A binder for the ribonuclease toxin immunity protein CdiI from Stenotrophomonas faces a mixed chemical problem. The site combines a glycine-containing strand, whose backbone is available for hydrogen bonding, with aromatic rings and acidic side chains. A partner has to cover the rings while accommodating the charges beside them. Every structure and binding effect described here is a computational prediction, not a measurement.

The target sequence is: MIMLSLFEAYDDRDPQWVAKAYFDRIYELGIFVRVVGQLSSGNGYGVDGAYCAFPDPDSFYEEDRFEGVRFIYGQGDGAETLFLSGAEFFALMEAACKSYVESAGEGGVELIKIISESPLR

The starting design, a 70-residue minibinder, is: GPKFVYSESLQRRVEAAFEEARALSQSGNARIARFFPPGVDDEELLRRHFMRSPARYEELRDALEELRAQ

Predicted complex (target, then binder):
């Protein structure tokens, strides 16, 4: 049976729900391996209503000079923001990748290599 | 600085919002003009700021939506 999401049994009381929703969204869109390739290299990736960004301390804009890894999930007034530490981010990304490989998604072997070689470890 | 990439469809939406905002700024809308600081080229602003900063894009998008609601 193919899973509809990578993370199960979470809601808005889960302290990481925004980040889990982000990974589930990129999985649903069929771009998981490509996006994890970007994130594992420290490059952010966004779709409408789901963003993951790394700090830019040289940004003209103060809101881009944050600590950790920023996730945004939702539309308009319903959008929520979450900051994870680098360690929390990497652990969650690894959990998402493990779930993806267990679902027999395409590119699982490449994904394992991407994660093992990530400079963010 | 770190890279940031939007999906292709989101890139088109960012570009469209930027063009709408540029037109409003050129027509004298003070609330939108604040997104266009003097001395910054429009292409640099789009490519180095709005395309790399979801927070900045969302701020602009929200401002445009607020204007339409008036």
């Amino acid at each position: 049976m193919i899973m509809l999401s990578l993370f199960e049994a979470y809601d808005d009381r889960d302290p990481q729900w925004v980040a889990k929703a982000y990974f589930d969204r990129i999985y649903e869109l069929g771009i998981f391996v490509r996006v994890v390739g970007q994130l594992s290299s420290g490059n952010g990736y966004g779709v409408d209503g789901a963003y993951c960004a790394f700090p830019d301390p040289d940004s003209f804009y103060e809101e881009d000079r944050f600590e950790g890894v920023r996730f945004i999930y939702g539309q308009g007034d319903g959008a929520e923001t979450l900051f994870l530490s680098g360690a929390e981010f990497f652990a969650l990304m690894e959990a998402a990748c493990k779930s993806y490989v267990e679902s027999a998604g395409e590119g699982g072997v490449e994904l394992i290599k991407i994660i093992s070689e990530s400079p963010l470890r | 600085g770190p890279k940031f990439v939007y999906s292709e469809s989101l890139q088109r939406r960012v570009e469209a919002a930027f063009e709408e905002a540029r037109a409003l700024s050129q027509s004298g809308n003070a609330r939108i003009a604040r997104f266009f600081p003097p001395g910054v080229d429009d292409e640099e602003l789009l490519r180095r700021h709005f395309m790399r900063s979801p927070a900045r894009y969302e701020e602009l998008r929200d401002a445009l939506e607020e204007l339409r609601a008036q």

At the outset, binder K3, V5 and S7 form backbone hydrogen bonds with target G44 and G46. Binder F4, Y6, L10, P54 and E58 gather around target Y51, while binder H49 rests against target F60 and Y61.

The first variant changes R to K at position 52, and its predicted affinity is essentially unchanged. Neither side chain, in the binder's third helix, holds a steady contact with the target, and the positive charge is conserved. The starting design is retained.

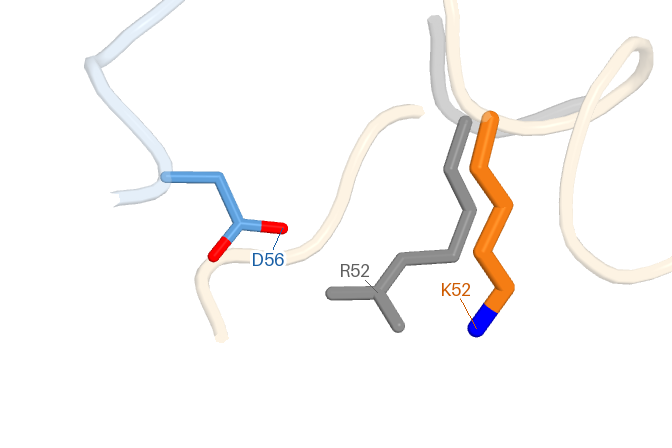
R to K at position 52 near target D56, with the old side chain in gray, the new one in orange and target residues in blue. Throughout, dashed lines are the polar contacts of just the one model drawn; the text counts only contacts that most of the models share.

With F to V at position 4, V to T at position 5 and R to M at position 13, modelled binding moves neither up nor down. On the binder's strand, V4 loses the phenylalanine's contacts with target G46 and Y51, while T5 keeps the backbone pairing and adds a hydrogen bond to target Q38. In the first helix, M13 replaces a salt bridge to target D48 with packing. Gains and losses may cancel, and the set is not kept.

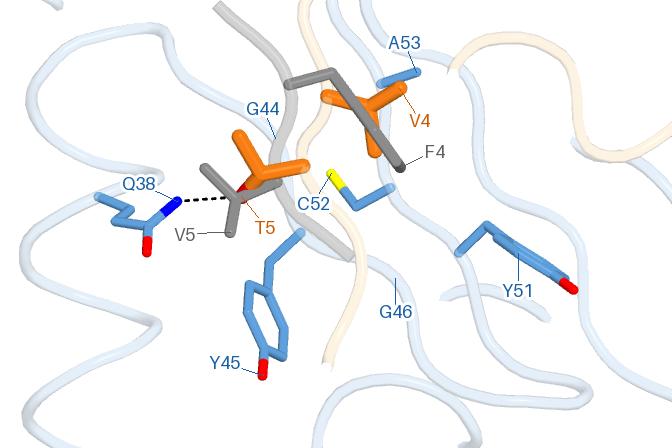
F to V at position 4 and V to T at position 5, with target Q38, G44 to G46 and Y51 to A53.

Combining P to N at position 2, S to E at position 9 and L to E at position 10 gives a binder predicted to hold the target more loosely. Binder P2 had rested on target F54, P55 and D56, and L10 on V47, D48 and Y51, while S9 had no steady partner. The variant cannot be placed reliably and is dropped. Two added carboxylates near an acidic surface may be unfavorable, but no single substitution can be blamed.

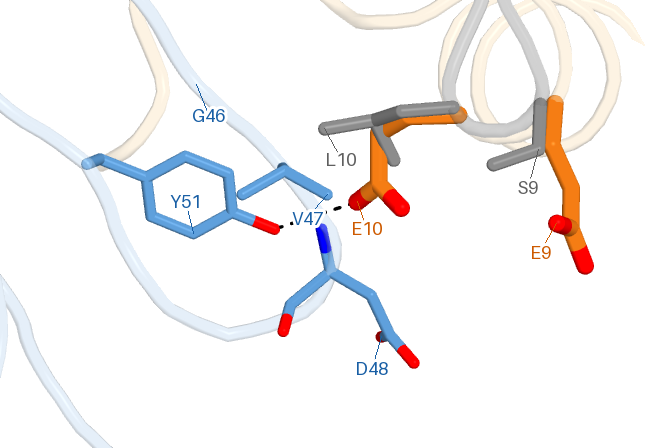
S to E at position 9 and L to E at position 10, with target G46, V47, D48 and Y51.

Alone, P to N at position 2 leaves computed binding as it is. This N-terminal loop residue trades the proline's packing for a backbone hydrogen bond to target N43. The substitution is not adopted, and it seems insufficient to explain the preceding loss.

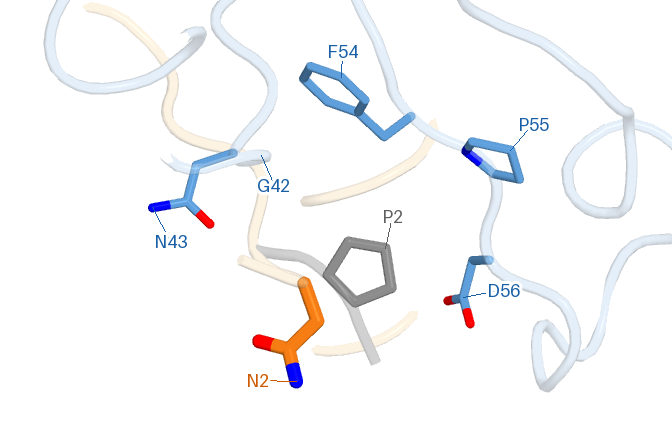
P to N at position 2, with target G42, N43 and F54 to D56.

In this model, K to R at position 3 appears to leave the binder better at binding the target. Both residues, just ahead of the binder's strand, make the same backbone hydrogen bond to target G44, so the contacts do not explain the gain. R3 is carried forward.

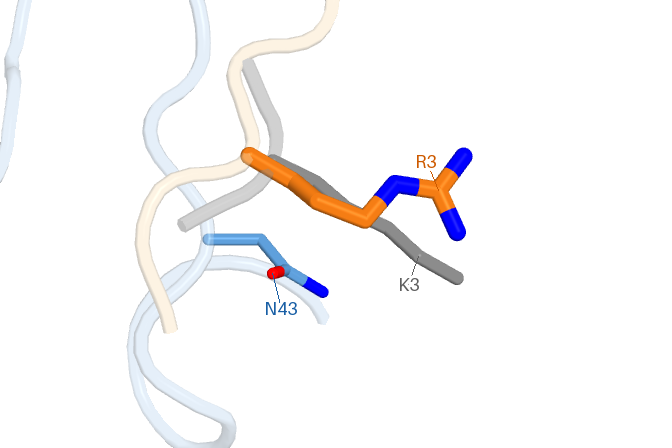
K to R at position 3, beside target N43.

Changing L to A at position 46 probably boosts affinity by a large margin, according to the model. Neither residue, in the third helix, touches the target steadily. Elsewhere, binder P37 gains packing on target F60 and P2 on F54 and P55, although a few contacts disappear, including the hydrogen bond from binder H49 to target Y61. The smaller side chain may let the binder settle differently against the target. This becomes the best design so far.

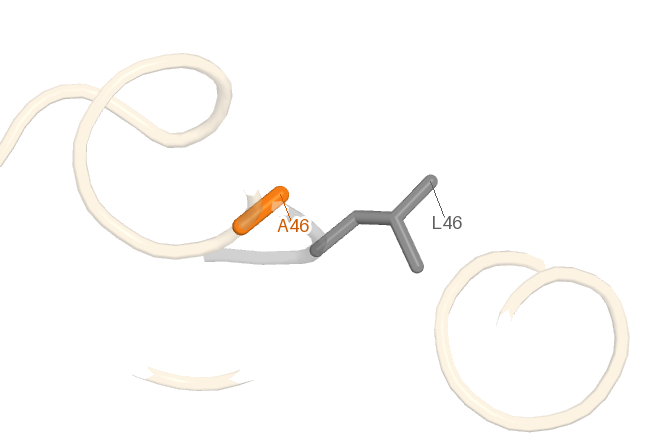
L to A at position 46, with no target residue close enough to be drawn.

On this background, reverting R to K at position 3 keeps predicted affinity about the same. Both residues lie against target N43 and bond to the G44 backbone. R3 stays, but its earlier advantage looks uncertain or dependent on context.

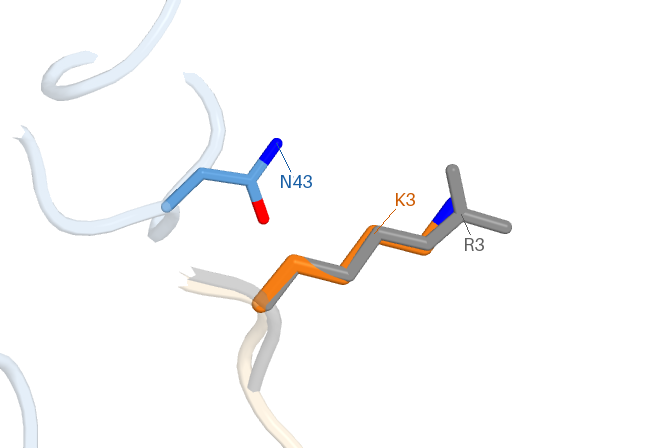
R to K at position 3, beside target N43.

After S to N at position 7, modelled binding falls far below that of the best design so far. The serine sits between the binder's strand and first helix, where its backbone bonds to target G46. With asparagine, no dependable arrangement of the complex emerges. A larger side chain may disturb this closely fitted junction, and S7 remains.

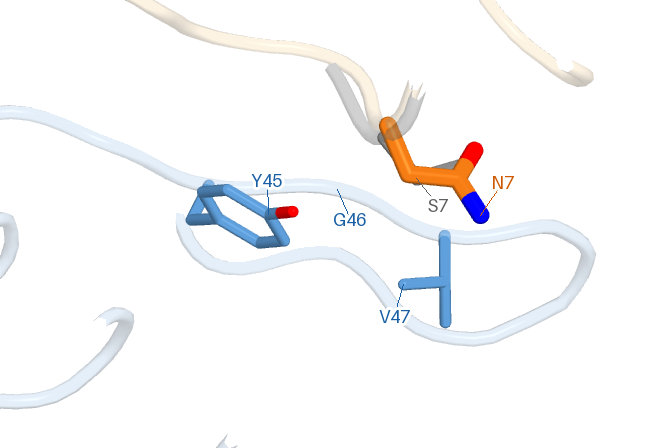
S to N at position 7, with target Y45, G46 and V47.

The next variant carries L to M at position 10, L to F at position 45 and E to Y at position 58, and is expected to bind more loosely. Binder M10 keeps the packing on target V47 and Y51 and adds D48. In the third helix, F45 loses the leucine's marginal contact with target Y61. In the fourth, Y58 still leans on target Y51 but exchanges a hydrogen bond with it for one to the G74 backbone. These contacts identify no clear cause, and the set is discarded.

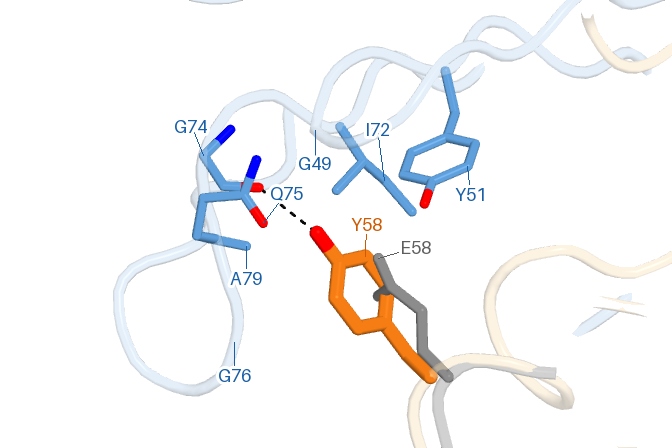
E to Y at position 58, with target Y51, I72 and G74 to G76.

Substituting E to Q at position 58 strengthens predicted binding. The glutamine keeps the packing on target Y51 and shifts its hydrogen bond to the G74 backbone. Binder Y6 also regains target Y51, and binder R61 forms a salt bridge with target D48. Tyrosine reached G74 too, so the likelier benefit is removing a negative charge near an acidic target without adding bulk. Q58 is carried forward.

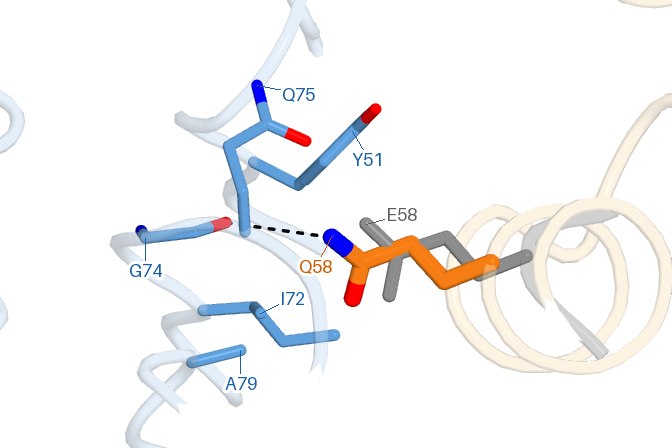
E to Q at position 58, with target Y51, I72, G74 and Q75.

P to K at position 2 appears to make the binder worse at binding in the model. The lysine gives up the packing on target F54, P55 and D56 and only grazes N43. Asparagine lost that packing without penalty in an earlier design, so the difference may be that lysine offers no compensating hydrogen bond. P2 stays.

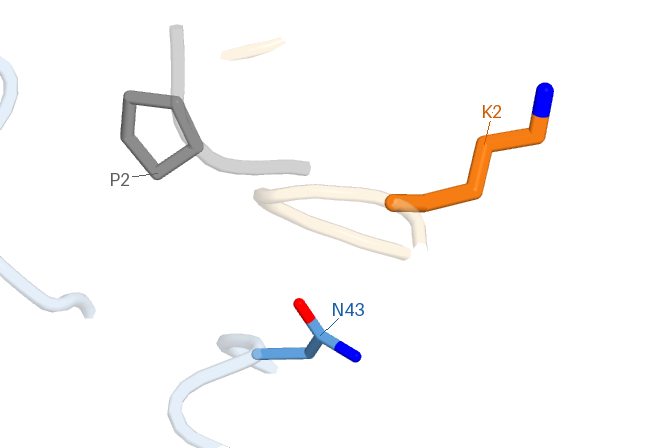
P to K at position 2 near target N43, with the old binder laid onto the new pose.

According to the model, Q to Y at position 58 probably lowers affinity. The tyrosine retains the contacts with target Y51 and G74 and extends to I72 and A79, but binder P2 loses target F54. The bulky ring may shift the binder enough to outweigh its extra packing. It is not kept.

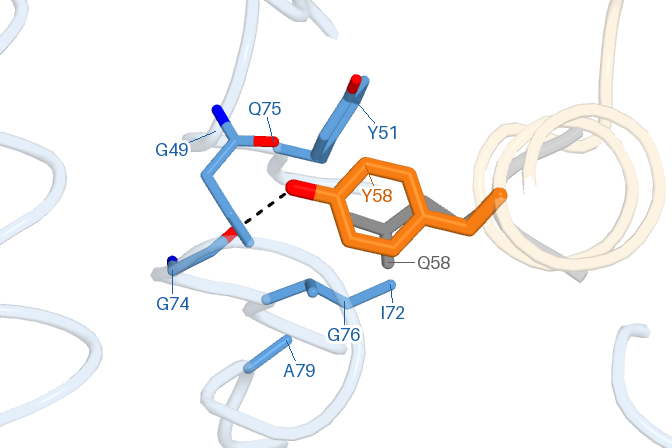
Q to Y at position 58, with target Y51, I72, G74 and A79.

Together, F to M at position 4, L to Y at position 45 and Q to V at position 58 raise predicted affinity. Binder M4 keeps target G44, Y45 and A53 but releases G46 and Y51, while binder Y6 and L10 gain G46 and binder P54 gains A53. The binder's new Y45 packs on target F60, which leucine hardly reached. Binder V58 stays on target Y51 without the bond to G74, suggesting that this bond is dispensable. A snugger fit is plausible, though no substitution can be credited alone. All three enter the best design so far.

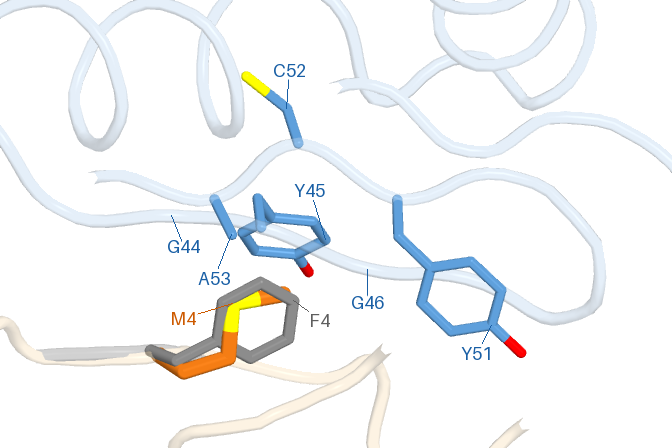
F to M at position 4, with target G44 to G46 and Y51 to A53.

With F to W at position 50, computed binding moves sharply downward. The phenylalanine, in the third helix, only brushes target Y61, whereas tryptophan packs against it. The added contact does not explain the loss, although the larger ring may strain the binder's own packing. F50 remains.

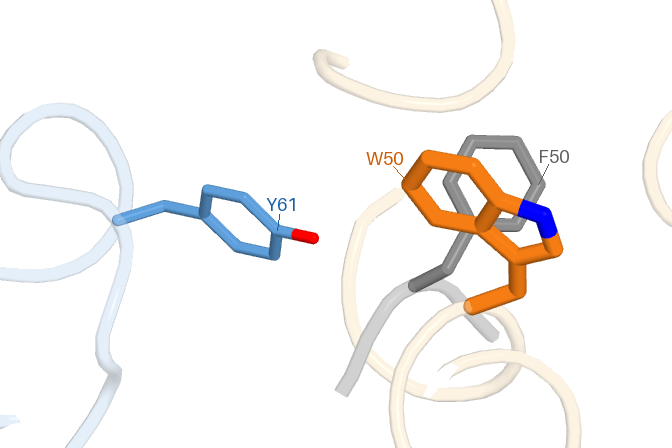
F to W at position 50, beside target Y61.

A variant with R to Y at position 3, M to W at position 4 and P to F at position 37 is predicted to bind far more loosely. Binder R3 and M4 had lain along target N43 to Y45, and P37, in a loop, against F60 and Y61. No reliable pose is found. The three large rings may crowd these regions, but their effects cannot be separated, and none is kept.

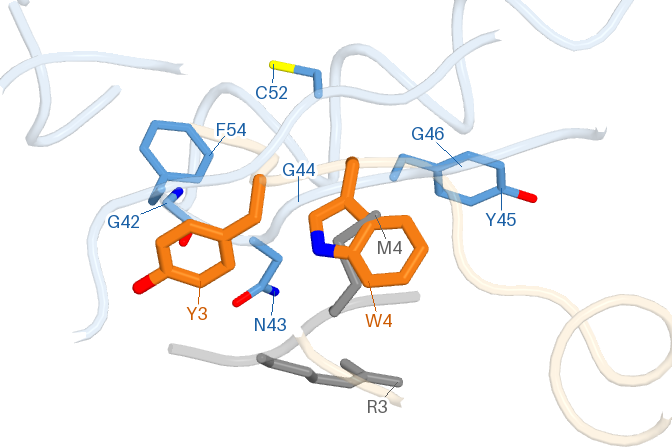
R to Y at position 3 and M to W at position 4, laid onto the earlier design's pose, with target G42 to G46, C52 and F54.

By itself, L to E at position 10 leaves modelled binding about where it is. The glutamate still packs on target V47 and Y51 and adds hydrogen bonds to Y51 and the D48 backbone, but loses G46 and brings its charge close to that of D48. These effects may offset one another, and L10 stays. Although the background differs, this points to E9 or the combination as the cause of the third variant's loss.

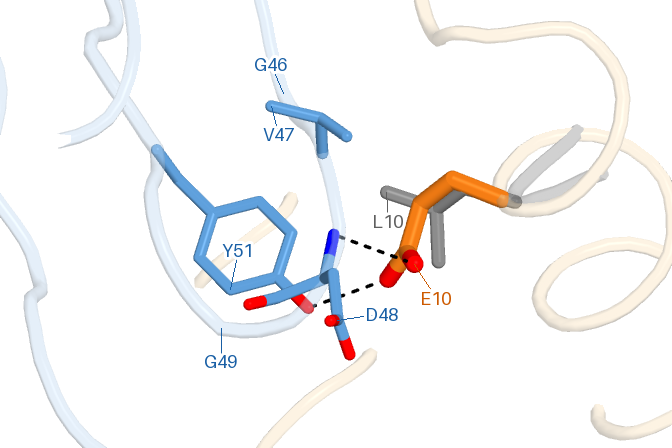
L to E at position 10, with target G46 to G49 and Y51.

R to M at position 13, Y to W at position 45 and D to S at position 62 appear to leave the binder no better or worse in the model. Binder M13 loses the salt bridge to target D48, W45 only skims target F60, and position 62, in the fourth helix, moves its faint contact from target G76 to D77. Binder P38 gains target F60 as P37 loses Y61. Removing an acidic residue might compensate for the losses, but the set is not adopted.

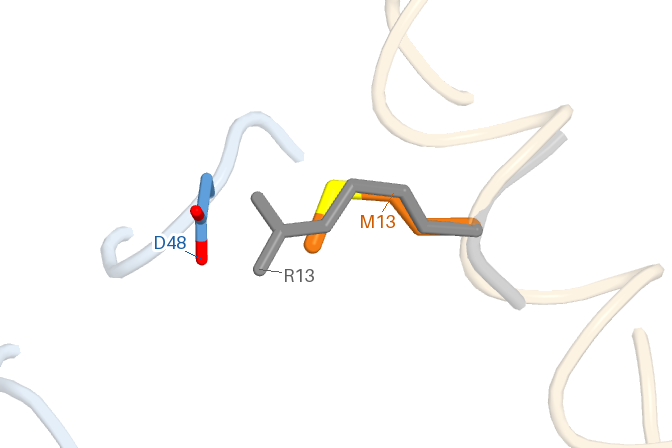
R to M at position 13, beside target D48.

The best design overall carries K to R at position 3, F to M at position 4, L to Y at position 45, L to A at position 46 and E to V at position 58. It is predicted to bind far better than the starting design, with a confidently modelled interface.

Its sequence is: GPRMVYSESLQRRVEAAFEEARALSQSGNARIARFFPPGVDDEEYARRHFMRSPARYVELRDALEELRAQ

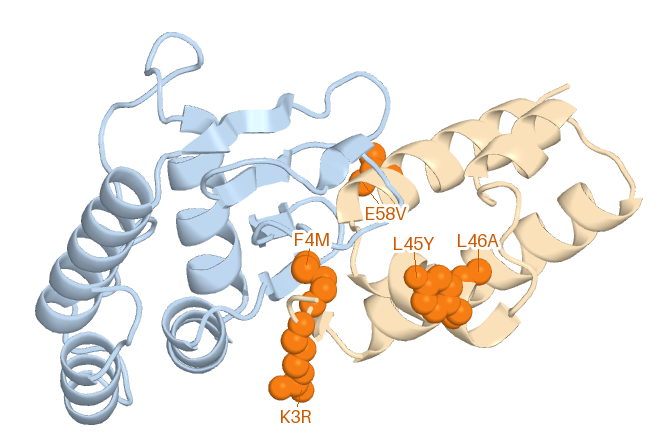
The final complex, with the target in pale blue, the binder in pale orange and side chains that differ from the start as orange spheres.

The predictions favor a binder that pairs its backbone with target G44 and G46 through positions 3, 5 and 7, with serine at 7 and a moderately sized nonpolar residue at 4. Target Y51 is covered by binder Y6, L10, P54, Y57 and V58, and position 58 does best uncharged and smaller than tyrosine. Binder P37, Y45, H49 and R56 cover the target's F60 and Y61 pair, with alanine favored at 46 despite its lack of direct contact. Binder arginines meet target D48, D56 and E63, although the one at 13 appears replaceable. The predictions disfavor lysine at 2, asparagine at 7, tyrosine at 58 and tryptophan at 50, and they advise caution with paired acids at 9 and 10 or several new aromatic rings at once, since additional contact does not reliably improve modelled binding.